# Variants of a minibinder against a Mor transcription activator domain-containing protein

Target, Mor transcription activator domain-containing protein: MELSDETLQQIREMAAALLPPAEIAILISLPAGERSYFCDICRNHHHSPIYEAYHQGRLQTKFELRKTVIKLAKAGSPAAEPLADKYMKEQIIND

Starting minibinder: SWAELAVLAPQFIAAADRVFDRYDELKAKGQKTEEEKAEMKELDAKMQILAAGMQILIDYVDTPEDLVPDAEVERRVRTLRRMLRQVN

Predicted starting complex, target first:
């Protein structure tokens, strides 16, 4: 399945809004017979531009959420500091 | 539903920014009234709730949607909505 760069950008934006692949397939007007295959690509086809667009969108939202948690920790909130420490520990372990 | 869960992420971010801006404003003051000190304690409690809610949302982003039962999604939505009510 090949989609235009414009449609791939729509997929990134919809995934950033945390829409599941089934709803994205409808919103980009895929024929009903192609929607199950689109969802499979989003989940399992690691080399597909569709997979990459979908996951890039979701990761953008994860980035925004984690950045907000770190912002709270930098303000000196006792509640946010353990979460920021957790994120930094995860980075060190994965490096 | 997944759509309901997804709408909560920007709502939590917006609430966190609002609470942070007020907390940071009060923190920058050298001298605070007793009312302002009480407000900072309330804002800190709200930040705790917001941090916990955002972690739930981050865990959702990390989880493949087909591995989460619909009942768990609805439970997460109810939990996050309750948390958001506590900070709004």
């Amino acid at each position: 399945m090949e989609l235009s760069d414009e449609t791939l950008q729509q997929i990134r934006e919809m995934a950033a809004a945390l829409l599941p692949p089934a709803e994205i397939a409808i919103l980009i007007s895929l024929p009903a017979g192609e929607r199950s295959y689109f969802c499979d690509i989003c989940r399992n086809h690691h080399h597909s531009p569709i997979y990459e667009a979908y996951h890039q969108g979701r990761l953008q939202t994860k980035f925004e959420l984690r950045k907000t948690v770190i912002k709270l920790a930098k303000a000196g909130s006792p509640a946010a500091e353990p979460l920021a420490d957790k994120y930094m520990k995860e980075q060190i372990i994965n490096d | 539903s997944w759509a309901e869960l997804a709408v909560l992420a920007p709502q939590f971010i917006a609430a966190a920014d609002r609470v942070f801006d007020r907390y940071d404003e009060l923190k920058a003051k050298g001298q605070k009234t007793e009312e302002e000190k009480a407000e900072m304690k309330e804002l800190d409690a709200k930040m705790q709730i917001l941090a916990a809610g955002m972690q739930i949302l981050i865990d959702y982003v990390d989880t493949p949607e087909d591995l989460v039962p619909d009942a768990e999604v609805e439970r997460r939505v109810r939990t996050l909505r309750r948390m958001l009510r506590q900070v709004n």

All structures and outcomes were computational predictions, and none was tested by experiment.

## p.Ala16Met + p.Phe20Arg

The variant p.Ala16Met + p.Phe20Arg ranked worse than the starting design. In binder helix 1, Ala16 had grazed target Thr68 and Leu72, while Phe20 had rested against target Lys71, Leu72 and Ala75. The variant could not be placed reliably. Crowding by methionine or a positive charge near target Lys71 may have been responsible.

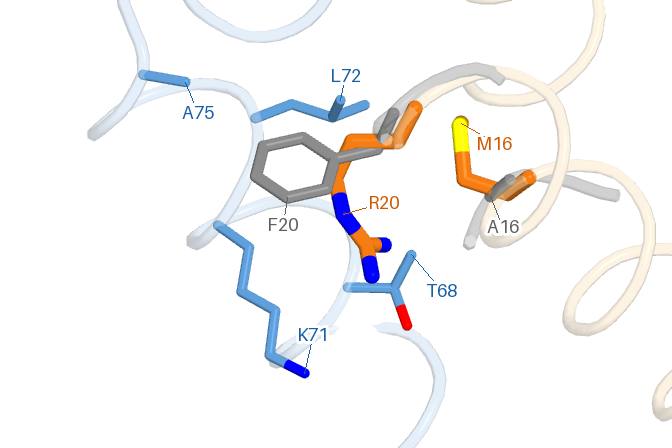
Mutations p.Ala16Met + p.Phe20Arg, with old side chains in gray, new ones in orange and target Thr68, Lys71, Leu72 and Ala75 in blue. Each close-up shows one of several predicted models, with close polar atoms joined by dashes; the text counts only contacts that most of the models share.

## p.Ile13Val + p.Ala51Gly

The predicted effect of p.Ile13Val + p.Ala51Gly was negative. Binder Ile13, in helix 1, had contacted target Glu64 and Leu65, and Ala51, in helix 2, had lightly touched target Leu83. No dependable arrangement emerged. Each mutation removed a little hydrophobic surface, and glycine may also have loosened its helix.

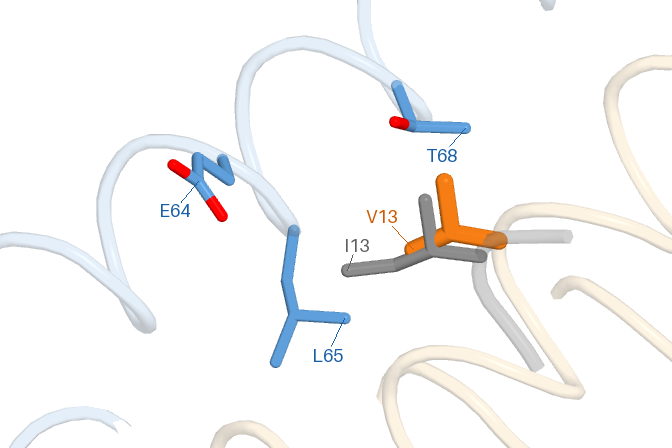
Mutation p.Ile13Val with target Glu64, Leu65 and Thr68.

## p.Asp44Ile + p.Asp66His

With p.Asp44Ile + p.Asp66His, the ranking was essentially unchanged. In binder helix 2, position 44 gave up its hydrogen bond to target Ser77, and binder Lys27 lost its bond to the backbone of target Ala75. In the binder loop, His66 settled against target Arg43, which aspartate had only brushed. The lost bonds were perhaps dispensable, or offset by this contact. The pair was not retained.

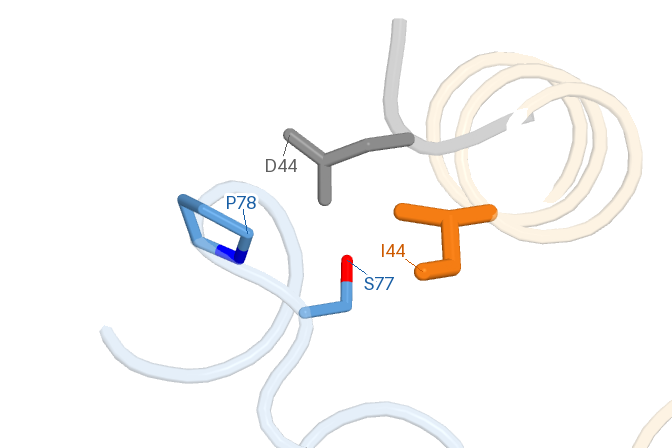
Mutation p.Asp44Ile near target Ser77 and Pro78.

## p.Ile13His + p.Asp17Thr

The combination p.Ile13His + p.Asp17Thr came out behind in the prediction. It put a polar ring where binder Ile13 had met target Glu64 and Leu65, and removed the carboxylate that had formed a salt bridge with target Lys71. Either change could have mattered, but the modelled complex was too uncertain to show new contacts.

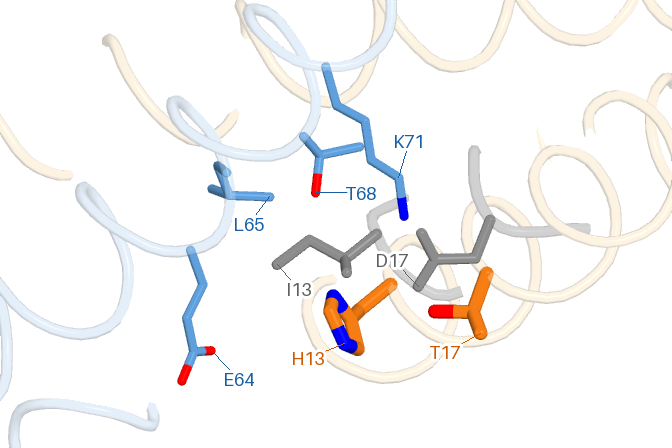
Mutations p.Ile13His + p.Asp17Thr with target Glu64, Leu65, Thr68 and Lys71.

## p.Ile58Phe

On its own, p.Ile58Phe ranked worse. Ile58, in binder helix 2, had fitted against Leu65 and Arg66 on a target helix. The variant had no reliable placement. Because phenylalanine is also hydrophobic, the difficulty probably lay in the size or shape of its rigid ring.

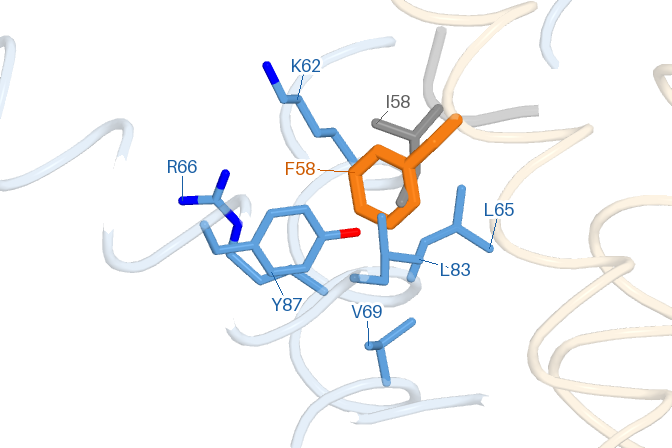
Mutation p.Ile58Phe among target Lys62, Leu65, Arg66 and Tyr87.

## p.Met47Ser

The predicted effect of p.Met47Ser was neutral, and methionine was kept. In binder helix 2, Met47 had leaned on target Leu72 and Ser77, whereas serine only skimmed these and Ala79. Binder Asp44 gained contact with target Pro78, while binder Phe20 lost contact with target Leu72. A long hydrophobic side chain therefore seemed optional here.

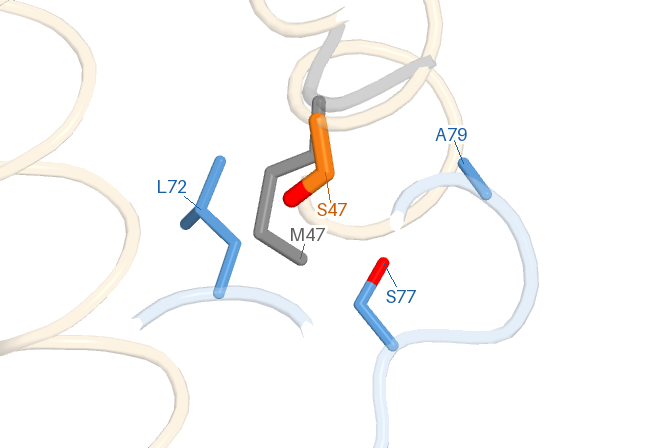
Mutation p.Met47Ser beside target Leu72, Ser77 and Ala79.

## p.Lys27Trp + p.Ile58Trp

The variant p.Lys27Trp + p.Ile58Trp ranked far worse. Binder Lys27 had donated a hydrogen bond to the backbone of target Ala75, and Ile58 had lain against target Leu65 and Arg66. The new contacts could not be assigned with confidence. Crowding at position 58 would agree with the phenylalanine result, although the mutation at 27 may have contributed.

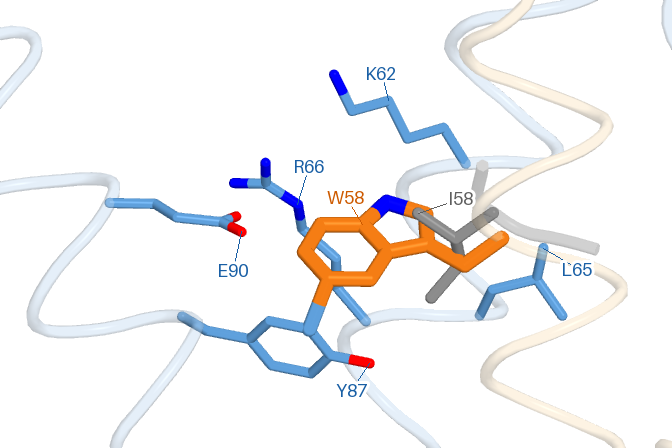
Mutation p.Ile58Trp with target Lys62, Leu65, Arg66, Tyr87 and Glu90.

## p.Tyr60Phe

Mutation p.Tyr60Phe came out level in the prediction, leaving the starting design as the running best. Near the end of binder helix 2, phenylalanine lost the packing that tyrosine had made with target Leu18 but kept the main-chain hydrogen bond to target Arg58. The hydroxyl apparently added little.

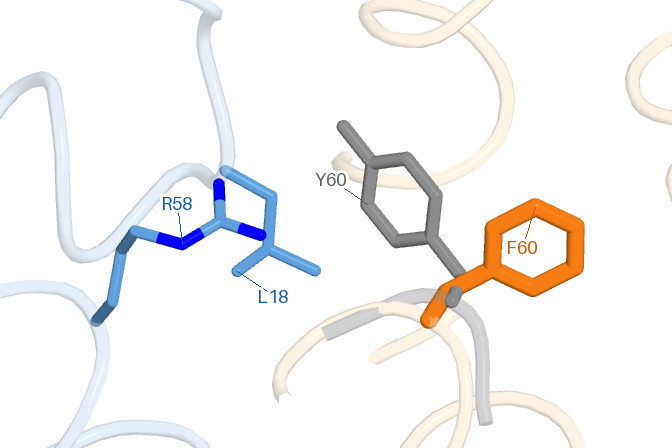
Mutation p.Tyr60Phe near target Leu18 and Arg58.

## p.Asp17Asn + p.Gln48Asp

The predicted effect of p.Asp17Asn + p.Gln48Asp was positive, and this variant became the running best. At binder position 17, a hydrogen bond replaced the salt bridge to target Lys71. In binder helix 2, Asp48 preserved glutamine's contact with target Ala79 and added hydrogen bonds to target Ser77 and the Ala79 backbone. Binder Phe20 lost contact with target Leu72. A short carboxylate is well suited to accepting bonds from a loop's hydroxyl and amide groups, which may explain the gain, but neither mutation was tested alone.

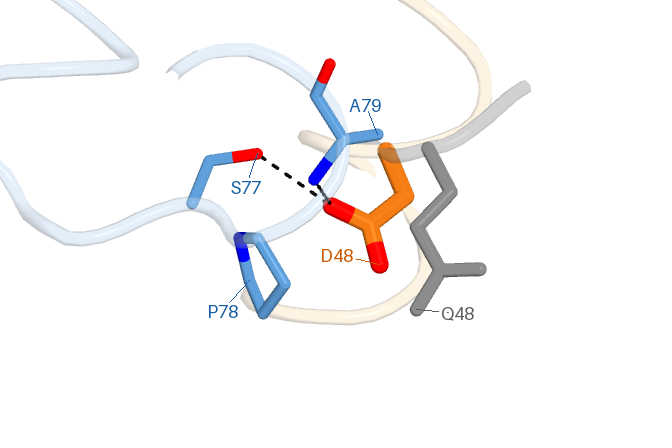
Mutation p.Gln48Asp with target Ser77, Pro78 and Ala79.

## p.Ile13Met

Against the new running best, p.Ile13Met ranked worse. Methionine still reached target Glu64 and Leu65, as isoleucine had, but binder Met54 no longer met target Leu65. Together with the valine and histidine variants, this suggested that isoleucine's particular size and branching suited the packing around that leucine.

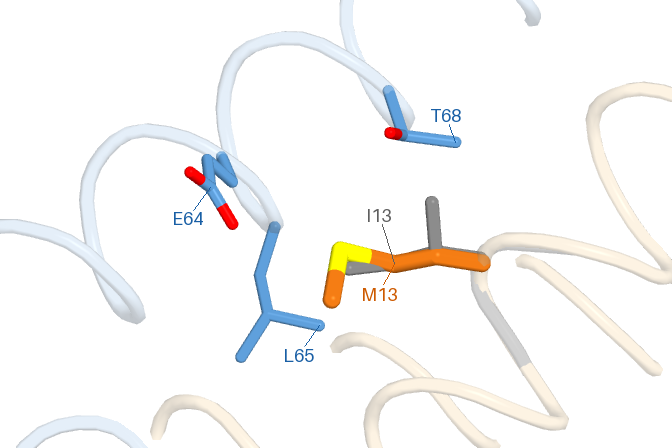
Mutation p.Ile13Met beside target Glu64, Leu65 and Thr68.

## p.Asp48Pro + p.Leu57Met

The pair p.Asp48Pro + p.Leu57Met came out behind in the prediction. Binder Pro48 touched target Ala79 without aspartate's hydrogen bonds, while Met57 maintained leucine's contact with target Leu65. Elsewhere, binder Asp21 gained a salt bridge to target Lys71 and binder Met47 met target Ser77, but binder Tyr60 lost its main-chain bond to target Arg58. The missing bonds and proline's tendency to distort helices were plausible causes.

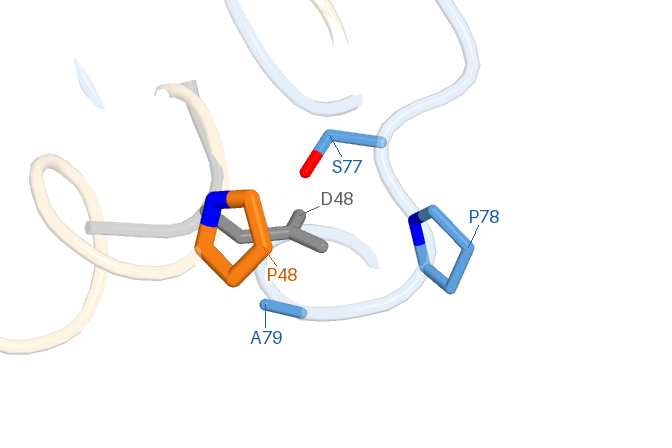
Mutation p.Asp48Pro near target Ser77, Pro78 and Ala79.

## p.Tyr60Arg

For p.Tyr60Arg, the predicted effect was negative. The main chain of binder Tyr60 had bonded to target Arg58. Arginine instead bonded to the backbone of target Leu18 and brought its positive charge close to Arg58. Repulsion would explain why uncharged phenylalanine was tolerated here and arginine was not.

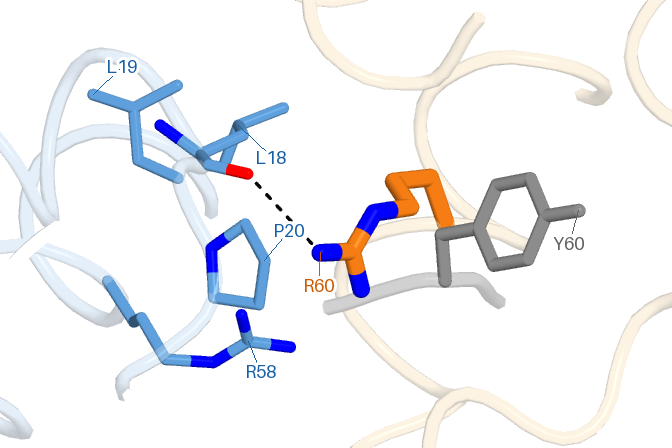
Mutation p.Tyr60Arg with target Leu18, Leu19, Pro20 and Arg58.

## p.Phe20Ile + p.Asp62Ser

The variant p.Phe20Ile + p.Asp62Ser ranked about the same and was not carried forward. Binder Ile20 kept phenylalanine's contacts with target Lys71 and Ala75 and added Leu72. At binder position 62, packing and a salt bridge with target Lys62 gave way to a hydrogen bond, and binder Met54 lost contact with target Leu65. An aromatic ring at 20 seemed unnecessary, though opposing effects could have cancelled.

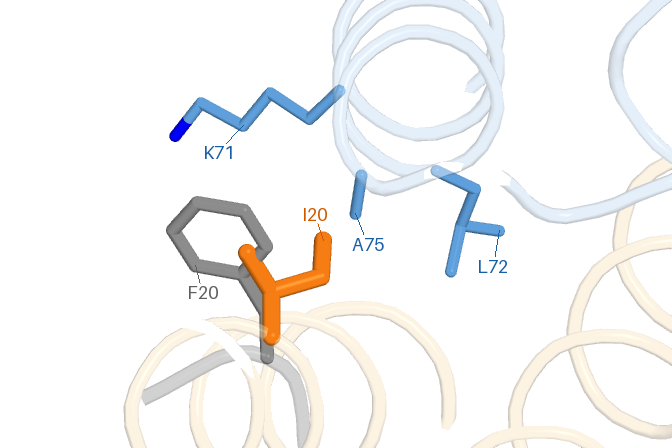
Mutation p.Phe20Ile beside target Lys71, Leu72 and Ala75.

## p.Met54Phe

Mutation p.Met54Phe came out far behind in the prediction. Met54, in binder helix 2, had nestled against Leu65, Thr68 and Val69 on the target helix. Phenylalanine retained these and reached target Leu72, but binder Ile13 lost contact with target Glu64. The rigid ring may have wedged apart surfaces that flexible methionine allowed to fit closely.

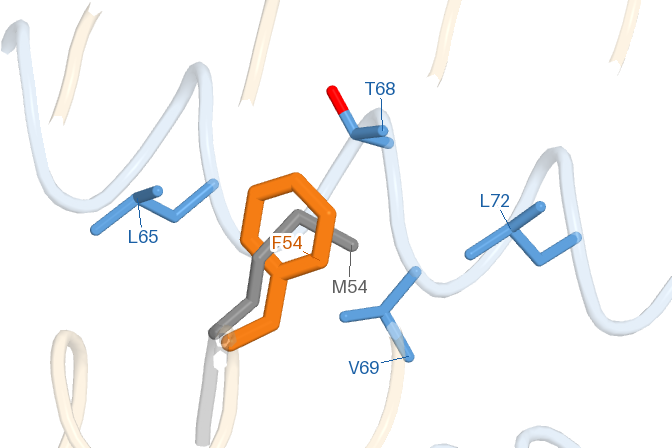
Mutation p.Met54Phe among target Leu65, Thr68, Val69 and Leu72.

## p.Asp48Val + p.Leu50Asp

The predicted effect of p.Asp48Val + p.Leu50Asp was strongly negative. Binder Val48 still touched target Ala79 but could not reproduce aspartate's hydrogen bonds, and Asp50 lost leucine's marginal contact with target Leu72. Binder Phe20 regained that target leucine, while binder Ile13 lost target Glu64. Beyond the missing bonds, a charge at a formerly hydrophobic position may have disturbed the binder's own packing.

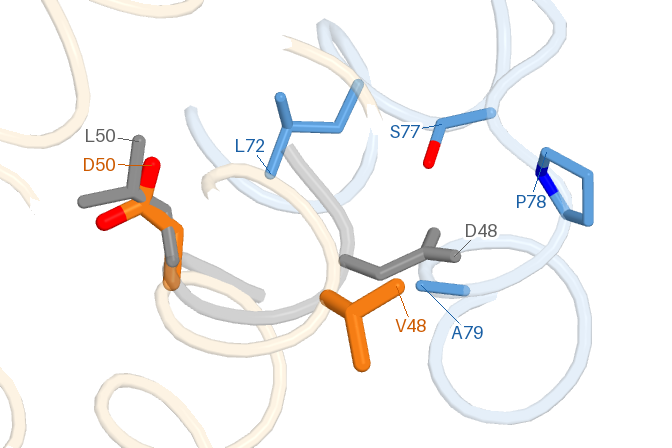
Mutations p.Asp48Val + p.Leu50Asp with target Leu72, Ser77, Pro78 and Ala79.

## p.Phe20Trp + p.Asp48Tyr

With p.Phe20Trp + p.Asp48Tyr, the design ranked worse. Binder Trp20 added target Leu72 to the existing contacts with Lys71 and Ala75, whereas Tyr48 made no lasting contact with the target. Losing aspartate's bonds to the target loop again accompanied a decline, although a cost from the larger tryptophan could not be excluded.

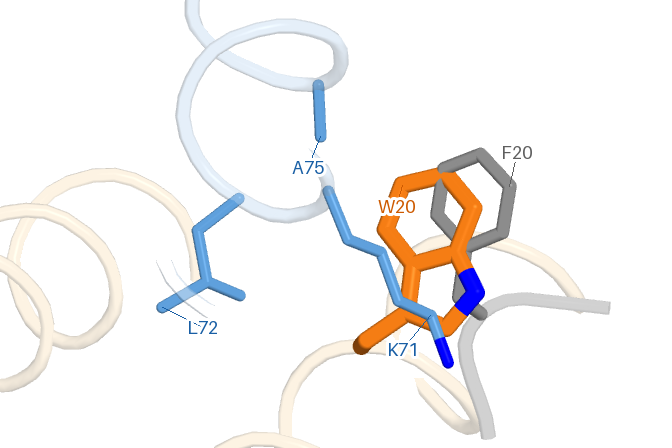
Mutation p.Phe20Trp near target Lys71, Leu72 and Ala75.

## p.Trp2Pro

Mutation p.Trp2Pro came out ahead in the prediction and joined the running best. At the start of binder helix 1, tryptophan had rested on target Pro20. Proline kept that contact and also reached target Glu23. Proline is generally well accommodated in a helix's first turn, and its compact ring may have fitted this edge of the site more easily.

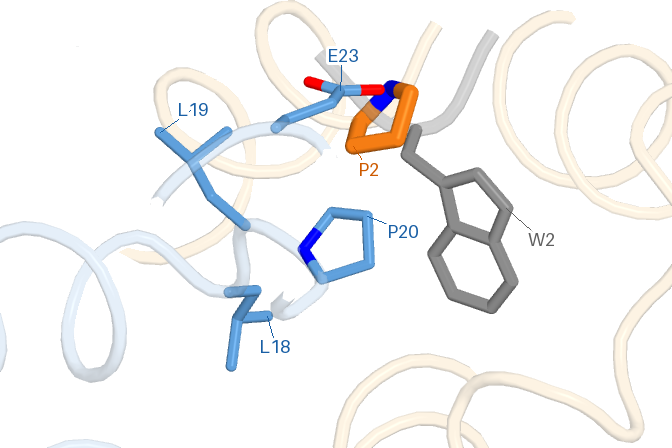
Mutation p.Trp2Pro with target Leu18, Leu19, Pro20 and Glu23.

## p.Asp59Ser

The variant p.Asp59Ser ranked worse. Neither aspartate nor serine at this position in binder helix 2 engaged the target consistently, so the contacts did not explain the result.

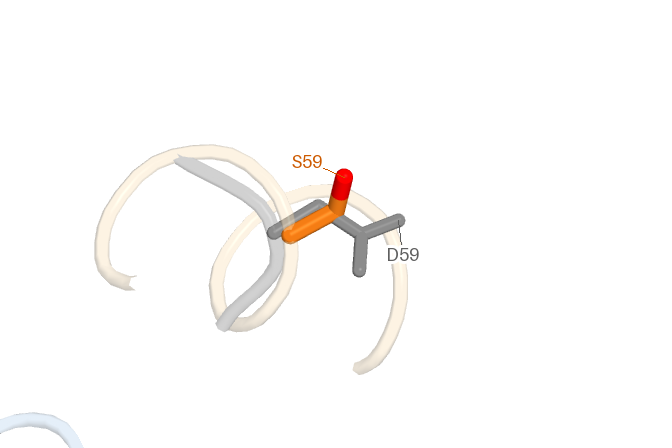
Mutation p.Asp59Ser, with no target residue near enough to be drawn.

## p.Ala6Gly + p.Asp24Glu

The predicted effect of p.Ala6Gly + p.Asp24Glu was strongly positive, and both mutations were kept. In binder helix 1, Ala6 had grazed target Ala17, and glycine lightly touched both Ala17 and Leu18. Binder Glu24 just reached target Ala75, whereas aspartate had had no regular partner on the target. Binder Phe20 regained contact with target Leu72, and binder Tyr60 lost its main-chain bond to target Arg58. The helix may have settled differently, but these modest changes neither explained so large a gain nor showed which mutation produced it.

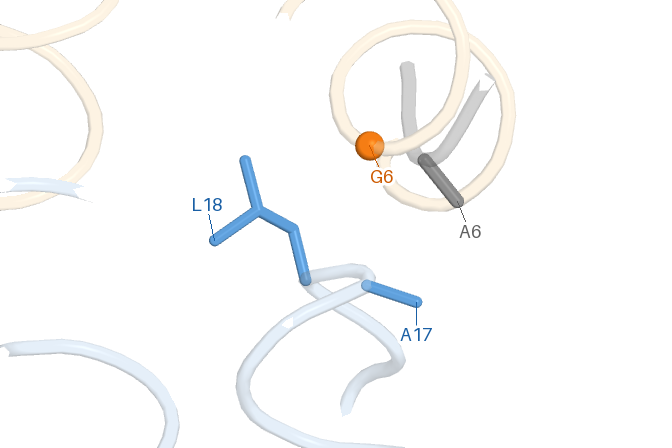
Mutation p.Ala6Gly beside target Ala17 and Leu18.

## p.Trp2Pro + p.Ala6Gly + p.Asp17Asn + p.Asp24Glu + p.Gln48Asp

The best design overall combined these mutations. It ranked far better than the start, and its interface was predicted with confidence.

Final minibinder: SPAELGVLAPQFIAAANRVFDRYEELKAKGQKTEEEKAEMKELDAKMDILAAGMQILIDYVDTPEDLVPDAEVERRVRTLRRMLRQVN

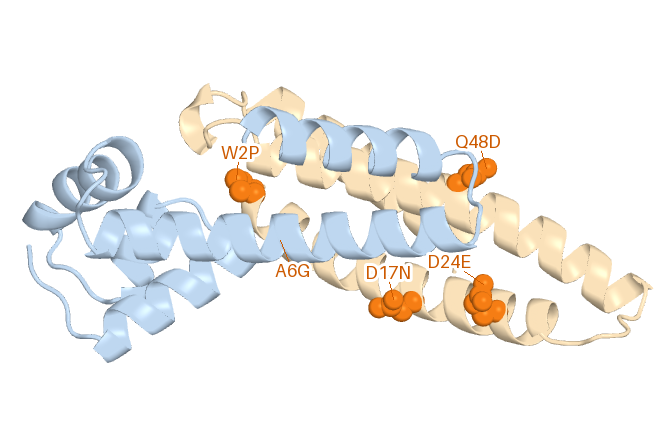
The whole final complex, with the target in pale blue, the binder in pale orange and side chains that differ from the start as orange spheres.

## What the predictions favored

The predictions favored a closely fitted hydrophobic surface along the target helix bearing Leu65, Val69 and Leu72. On the binder, this meant branched Ile13 and Ile58 and flexible Met54, with Leu57 alongside. Binder position 20 covered target Lys71, Leu72 and Ala75 with phenylalanine, and isoleucine appeared acceptable in a paired variant.

Around this surface, the favored design matched polar groups to the target. Binder Asp48 bonded to the target loop at Ser77 and Ala79, and every variant that replaced it ranked worse, though each carried a second mutation. Binder Asn17 and Gln55 bonded to target Lys71 and Tyr87, respectively. Binder Asp62 formed a salt bridge with target Lys62, as binder Glu65 and Asp66 did with target Arg43. Near target Leu18 and Pro20, the predictions favored proline at binder position 2 and an uncharged aromatic residue at 60. Binder Gly6 and Glu24 were favored as a pair.

On the binder, the predictions argued against aromatic rings at 54 or 58, a positive charge at 60, loss of the short hydrogen-bond acceptor at 48, serine at 59, and reshaping Ile13, even into another hydrophobic side chain.